# Designing a minibinder against Replication factor A protein 3

The target is Replication factor A protein 3 from Pichia.

Target sequence: MESIRVDATLLQQFIGHTVRIIAQVKQVTGNSFVAESNGTVQFTSEADTNELIQGHWYEIVGIVQKDLSIVALQWFDFGENFNASAATKLVEVVHRLPELYYSKD

Starting binder sequence: EDPLIELLEVFEPDNPNYIPVFRELLQRFRERVEKKGSKRAERELERAEREFEKYVEEYERRRSQ

Predicted starting complex, target first:
């Protein structure tokens, strides 16, 4: 299934789907972690979370659960060099483009 | 304003992480435009692709200084 870019505000709409989310890791506890992506998102992972660095931005691919947490399947470390404004705008554009490209408005 | 151009305007020029993100976005929307896009959508996508190539060139220029 093709992964769709989301943030915390869209998780309800994508329960059961594999999504792609850019988020800043805030706290790592065991095999769970919390990150911010236009809202707070709880993650769990079967993989070892030892490599996750608090304050770093990651692109995370995972499956949205009914409780709106995400089971993380993989992640890509972007380091500290990302920002909330870019992450928010990216999601907004991705979900707006089909309407704009197929309508006169 | 073209939403793809608006997105590039918030991207910082020295951040290589934006490049693969924007490239993947362009690829997805190019496929959609080719399948069922309007003439306007084709022109907007082509403009965004040219601006993205300028962004990549500027990024690479700065790294070589």
């Amino acid at each position: 299934m093709e992964s769709i870019r989301v943030d915390a505000t869209l998780l309800q709409q994508f329960i059961g789907h594999t999504v792609r989310i850019i988020a800043q890791v805030k706290q790592v506890t065991g095999n769970s972690f919390v990150a911010e992506s236009n809202g707070t998102v709880q993650f769990t992972s079967e993989a070892d979370t030892n490599e996750l660095i608090q304050g770093h931005w990651y692109e995370i691919v995972g499956i949205v659960q009914k409780d709106l947490s995400i089971v993380a399947l993989q992640w890509f470390d972007f380091g500290e060099n990302f920002n909330a404004s870019a992450a928010t705008k990216l999601v907004e554009v991705v979900h707006r483009l089909p309407e704009l490209y197929y309508s006169k408005d | 304003e073209d939403p793809l151009i608006e997105l590039l305007e918030v991207f910082e020029p020295d951040n290589p992480n934006y490049i693969p993100v924007f490239r993947e976005l362009l690829q997805r929307f190019r496929e959609r435009v080719e399948k069922k896009g309007s003439k306007r959508a084709e022109r907007e996508l082509e403009r965004a692709e040219r601006e993205f190539e300028k962004y990549v060139e500027e990024y690479e220029r700065r790294r070589s200084q």

Nothing here is measured in the laboratory: all structures and effects on binding are computed predictions.

## The binder's first two helices

The first variant, P to V at position 3 with L to I at position 25, is predicted to leave the binder about equally good. Binder V3 rests against target V93, R96 and L97, as the proline does, while I25 turns glancing contacts into packing on target L90 and V94. The binder shifts with no net benefit, so the starting design remains the running best.

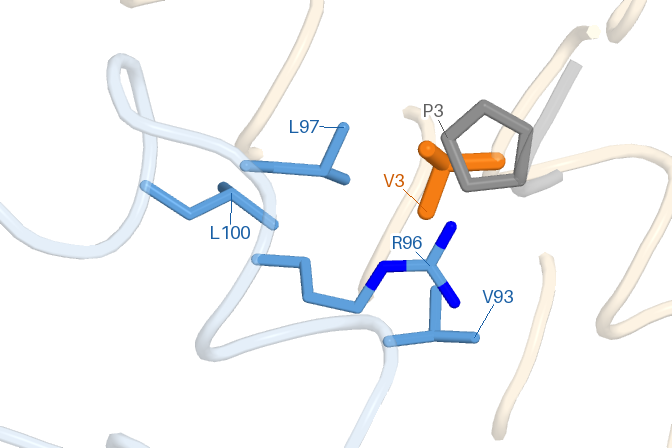
P to V at position 3, with the old side chain gray, the new one orange, and target V93, R96, L97 and L100 blue. These views use one predicted model apiece and draw its polar contacts as dashes; the text goes by what most predictions agree on, which may be fewer bonds.

Swapping Y to R at position 18 is expected to make a far weaker binder. Binder Y18 lies against target F82 and A86 and hydrogen-bonds to N83, whereas the arginine variant cannot be placed reliably. A flexible, charged side chain is probably a poor replacement for a ring on this largely nonpolar patch.

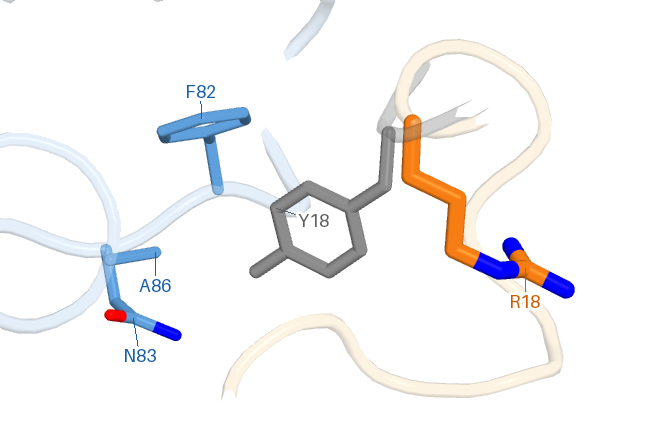
Y to R at position 18, beside target F82, N83 and A86.

With P to Y at position 20 and V to I at position 21, the binder ends up binding far better in the prediction. Binder I21 keeps the valine's contacts with target F78 and L90 and also reaches F82, while position 20 has no consistent partner before or after. As the binder shifts, its R32 takes over from R28 in a salt bridge to target E2. Isoleucine may fill the hydrophobic patch better, and removing proline may steady the second helix, but the effects cannot be separated. Both substitutions enter the running best.

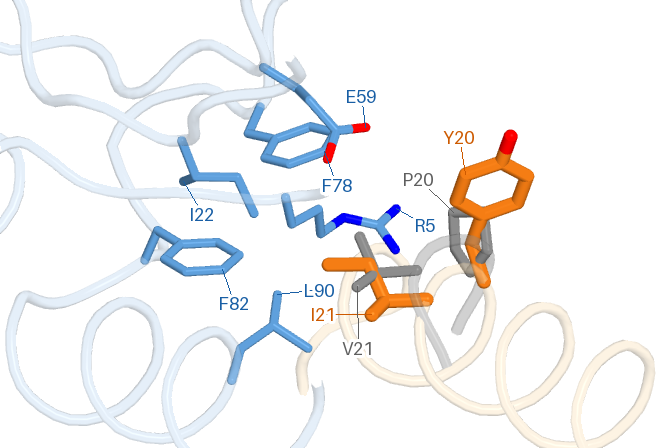
P to Y at position 20 and V to I at position 21, near target F78, F82 and L90.

## Polar contacts around the hydrophobic patch

Changing E to D at position 6 and N to Q at position 17 leaves a far weaker predicted binder. The shorter D6 loses the salt bridges to target K89 and R96. Binder Q17 still touches target F78 but gives up the hydrogen bond to its backbone and the packing on F82. Even substitutions that preserve chemistry can break contacts by changing reach, and neither is kept.

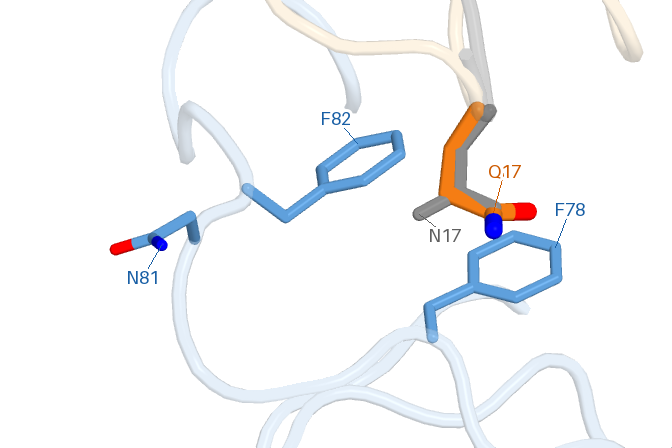
N to Q at position 17, beside target F78, N81 and F82.

Swapping E to M at position 24 gives a much weaker binder, as modelled. Binder E24 forms a salt bridge with target R5, which neutral methionine cannot do, and the variant has no dependable placement. This suggests that the negative charge matters, and the glutamate stays.

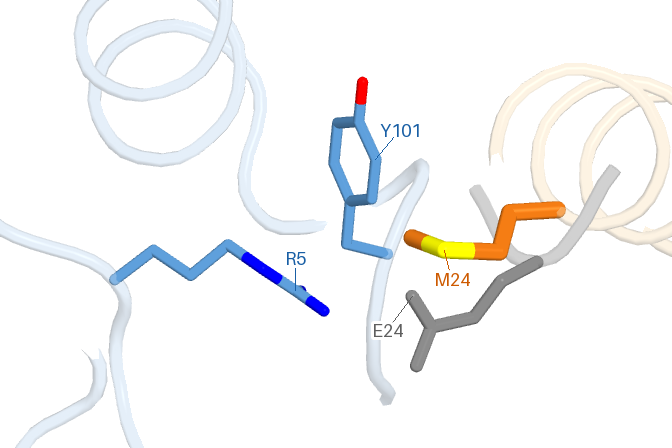
E to M at position 24, with target R5 and Y101.

As for I to Y at position 21 with R to Y at position 32, predicted binding ends up far worse. In the running best, I21 sits among target F78, F82 and L90, and R32 engages target E2 and E99. The variant yields no trustworthy complex. Crowding at position 21 and lost charge at position 32 are both plausible causes.

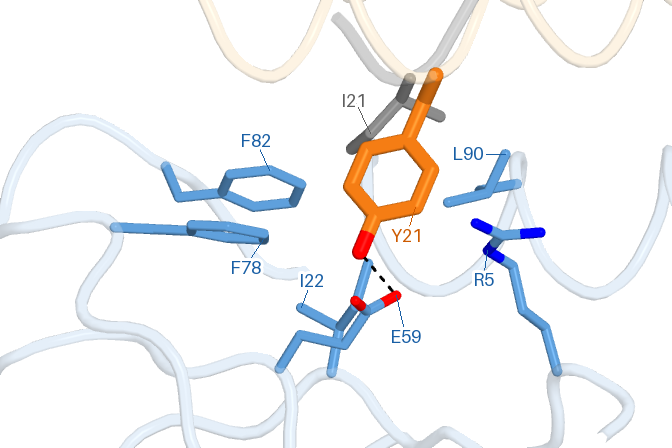
I to Y at position 21, near target I22, F78, F82 and L90.

## The first helix and its neighbors

Changing P to W at position 3 and Y to S at position 18 is predicted to leave the binder far weaker. Binder W3 retains target V93 and L97 but loses R96, and the small S18 holds none of the tyrosine's contacts. The result agrees with the arginine variant in suggesting that Y18 matters, though the tryptophan may share the cost.

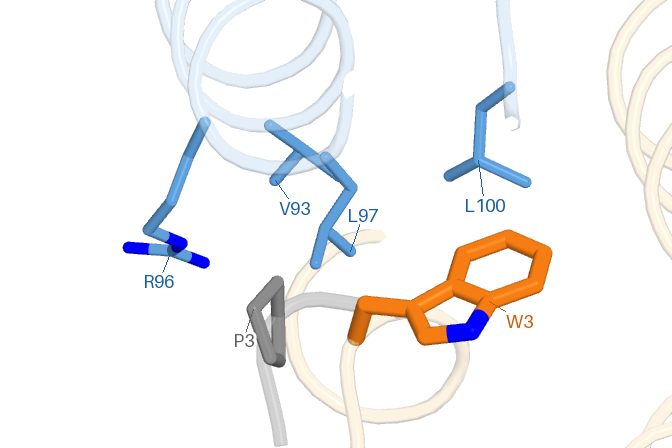
P to W at position 3, beside target V93, R96 and L97.

Swapping E to V at position 6 and F to I at position 29 is expected to give a roughly equivalent binder. Valine loses the salt bridges to target K89 and R96, and position 29 moves from target E99 and L100 to L97 and Y101. The binder resettles, bringing its D2 and L4 against target Y101, which may offset the losses. The running best is unchanged.

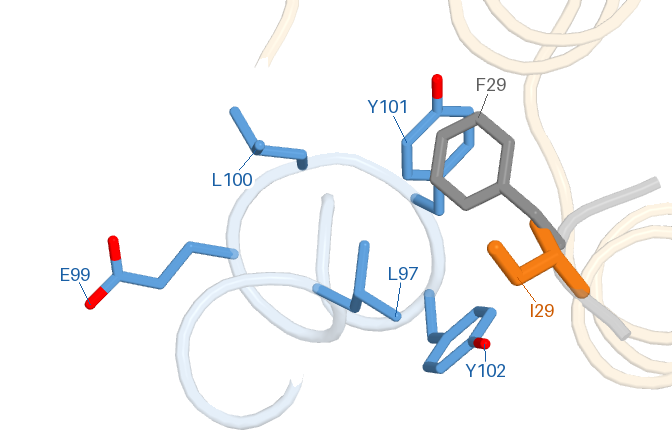
F to I at position 29, near target L97, E99, L100 and Y101.

With L to N at position 4 and L to Q at position 25, computed binding ends up worse. Binder position 4 trades packing on target L97 for packing and a hydrogen bond with Y101. Position 25, previously in only faint contact, now hydrogen-bonds to target R5 and leans on Y101. New hydrogen bonds may not repay the cost of taking polar groups out of water, and both leucines stay.

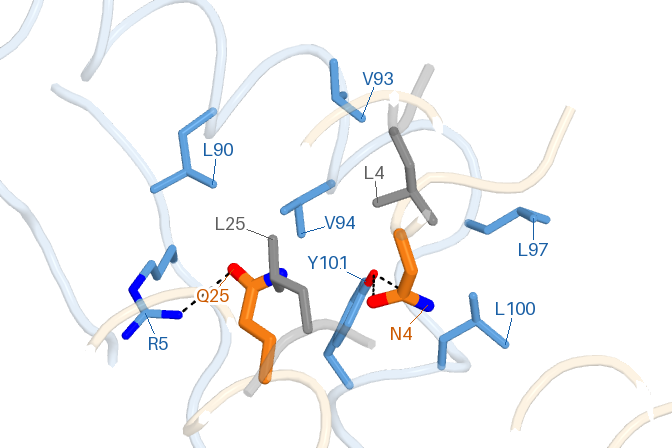
L to N at position 4 and L to Q at position 25, near target R5, L97 and Y101.

## Along the second helix

Changing E to D at position 24 leaves a stronger predicted binder, which becomes the running best. Binder D24 preserves the salt bridge to target R5. Elsewhere, binder Y20 gains hydrogen bonds to target R20 and E59, and binder L25 settles against target V94. The shorter acid may let the helix sit more snugly while keeping the charge that methionine lacks.

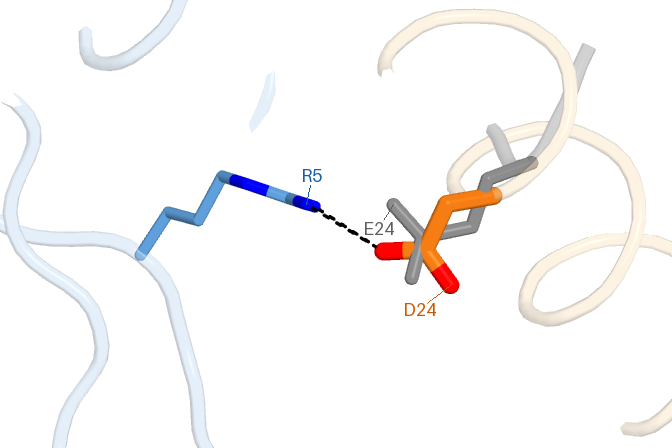
E to D at position 24, beside target R5.

Swapping L to V at position 25 and E to M at position 44 is predicted to make a weaker binder. The smaller V25 loses the leucine's packing on target V94, while position 44, in the third helix, only grazes target L97 with either residue. Lost reach at position 25 is a plausible explanation, though not an isolated one. Neither substitution is adopted from this variant.

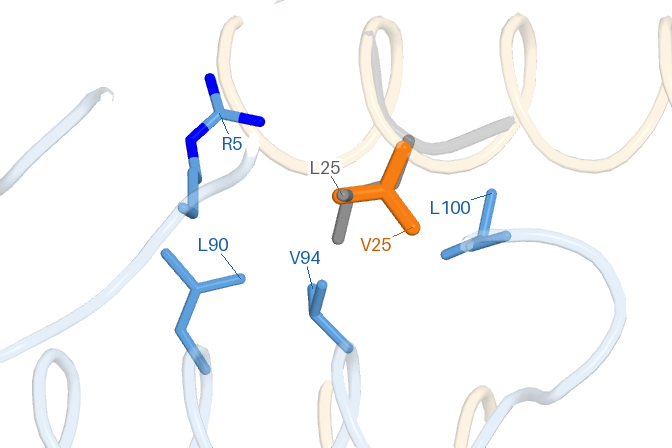
L to V at position 25, near target L90, V94 and L100.

As for N to A at position 17 with E to M at position 44, the binder ends up binding better in the model. Binder A17 still fits against target F78 and F82 but cannot make the asparagine's hydrogen bonds to the backbone of F78 and N81. Binder N15 picks up the bond to F78, and M44 now packs against target L97, which the glutamate merely brushes. Alanine favors helices and methionine suits a nonpolar partner, so either may help. Both join the running best.

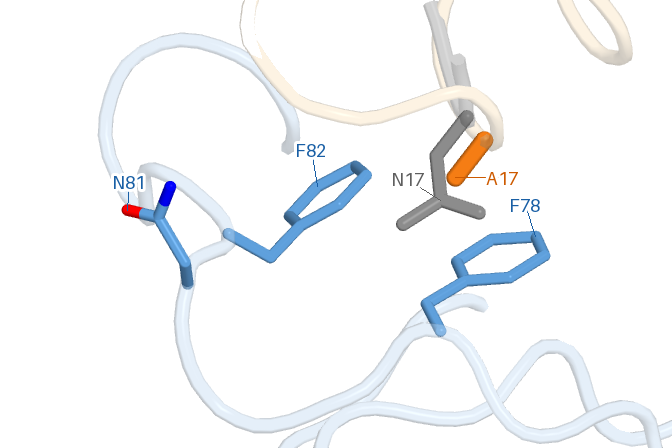
N to A at position 17, beside target F78, N81 and F82.

## Near the ends of the target chain

Changing R to K at position 32 leaves the binder about as good, by prediction. Both long, positive side chains lie against target E99, so they appear interchangeable here. The running best keeps arginine.

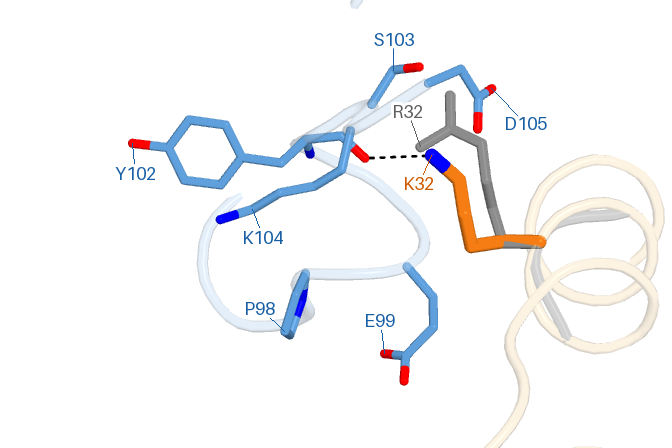
R to K at position 32, near target P98, E99 and Y102.

Swapping P to D at position 3 and R to Y at position 28 is expected to give a far weaker binder. Binder D3 gains a salt bridge to target R96 but loses L97. Binder R28 pairs with target E2 and hydrogen-bonds to the backbone of S3, whereas Y28 finds no lasting partner. The binder also shifts, and its E6 separates from target R96, so the new salt bridge may simply replace an old one.

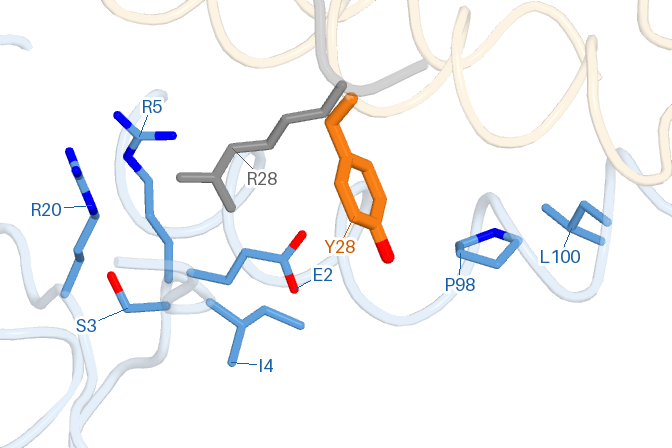
R to Y at position 28, near target E2, S3, R5 and R20.

## Around target L90

With L to A at position 7, predicted binding ends up far worse. Binder L7 nestles against target K89, L90 and V93, while alanine scarcely reaches V93. Binder F11 gains contacts with target F82 and L90, but these apparently cannot make up for the missing bulk. The leucine stays.

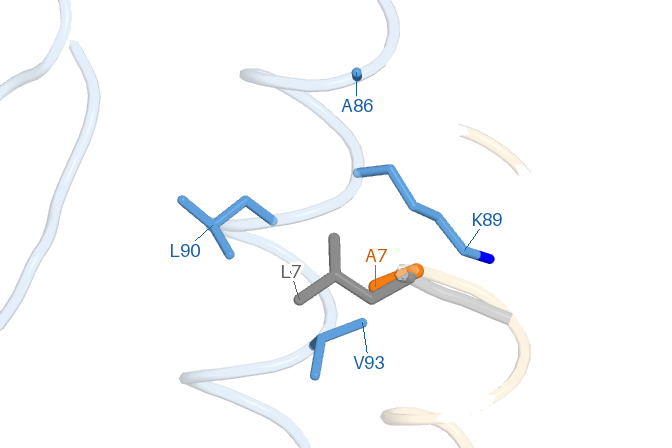
L to A at position 7, beside target K89, L90 and V93.

Changing P to F at position 3 and I to V at position 21 leaves a far weaker binder in the computation. Binder F3 touches the same target residues as the proline, but V21 loses target I22 and F82, and binder E6 loses its bridge to target R96. This fits the idea that isoleucine's extra carbon is useful, although phenylalanine may also contribute. Neither substitution is kept.

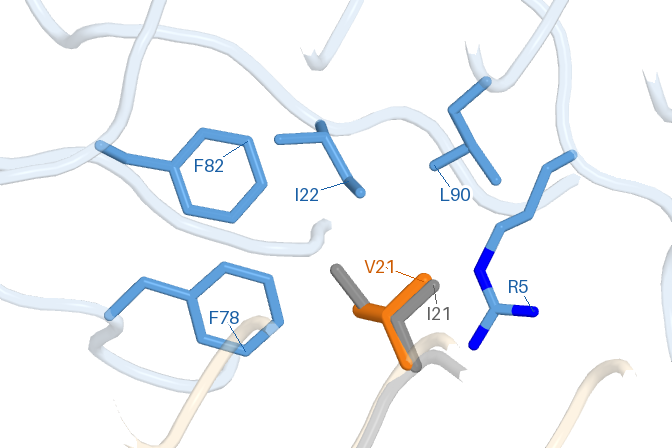
I to V at position 21, near target I22, F78, F82 and L90.

## The whole interface

The best design overall carries N to A at position 17, P to Y at position 20, V to I at position 21, E to D at position 24 and E to M at position 44. It is predicted to bind far better than the starting design, with a confidently modelled interface.

Final binder sequence: EDPLIELLEVFEPDNPAYIYIFRDLLQRFRERVEKKGSKRAERMLERAEREFEKYVEEYERRRSQ

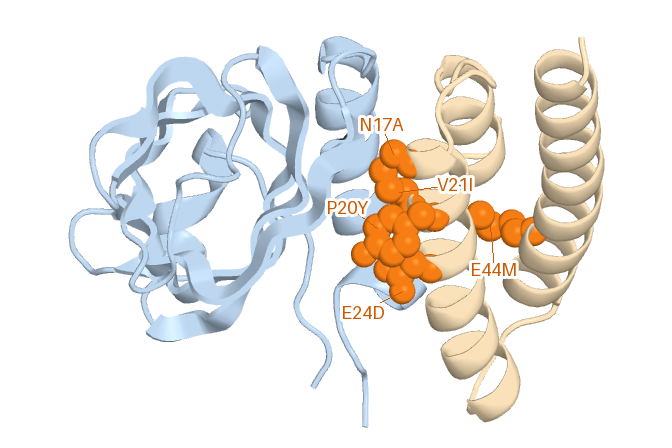
The final complex, with the target pale blue, the binder pale orange and side chains that differ from the start as orange spheres.

The predictions favor a hydrophobic center with charged partners around it. Single substitutions give the clearest evidence: a large aliphatic residue at binder position 7 against target K89, L90 and V93, tyrosine at position 18 against target F82, and an acid at position 24, preferably aspartate, facing target R5. Position 32 accepts arginine or lysine.

Paired substitutions support, less directly, isoleucine at binder position 21 among target I22, F78, F82 and L90, with alanine at 17, tyrosine at 20 and methionine at 44. They also favor keeping leucine or isoleucine at 25 and arginine at 28, opposite target E2. The salt bridges of binder E6 seem replaceable when other contacts form.

The predictions argue against trimming binder L7 to alanine, removing the ring at 18 or neutralizing the acid at 24. More tentatively, they discourage making I21 smaller or much bulkier, shortening L25, and turning L4 and L25 polar.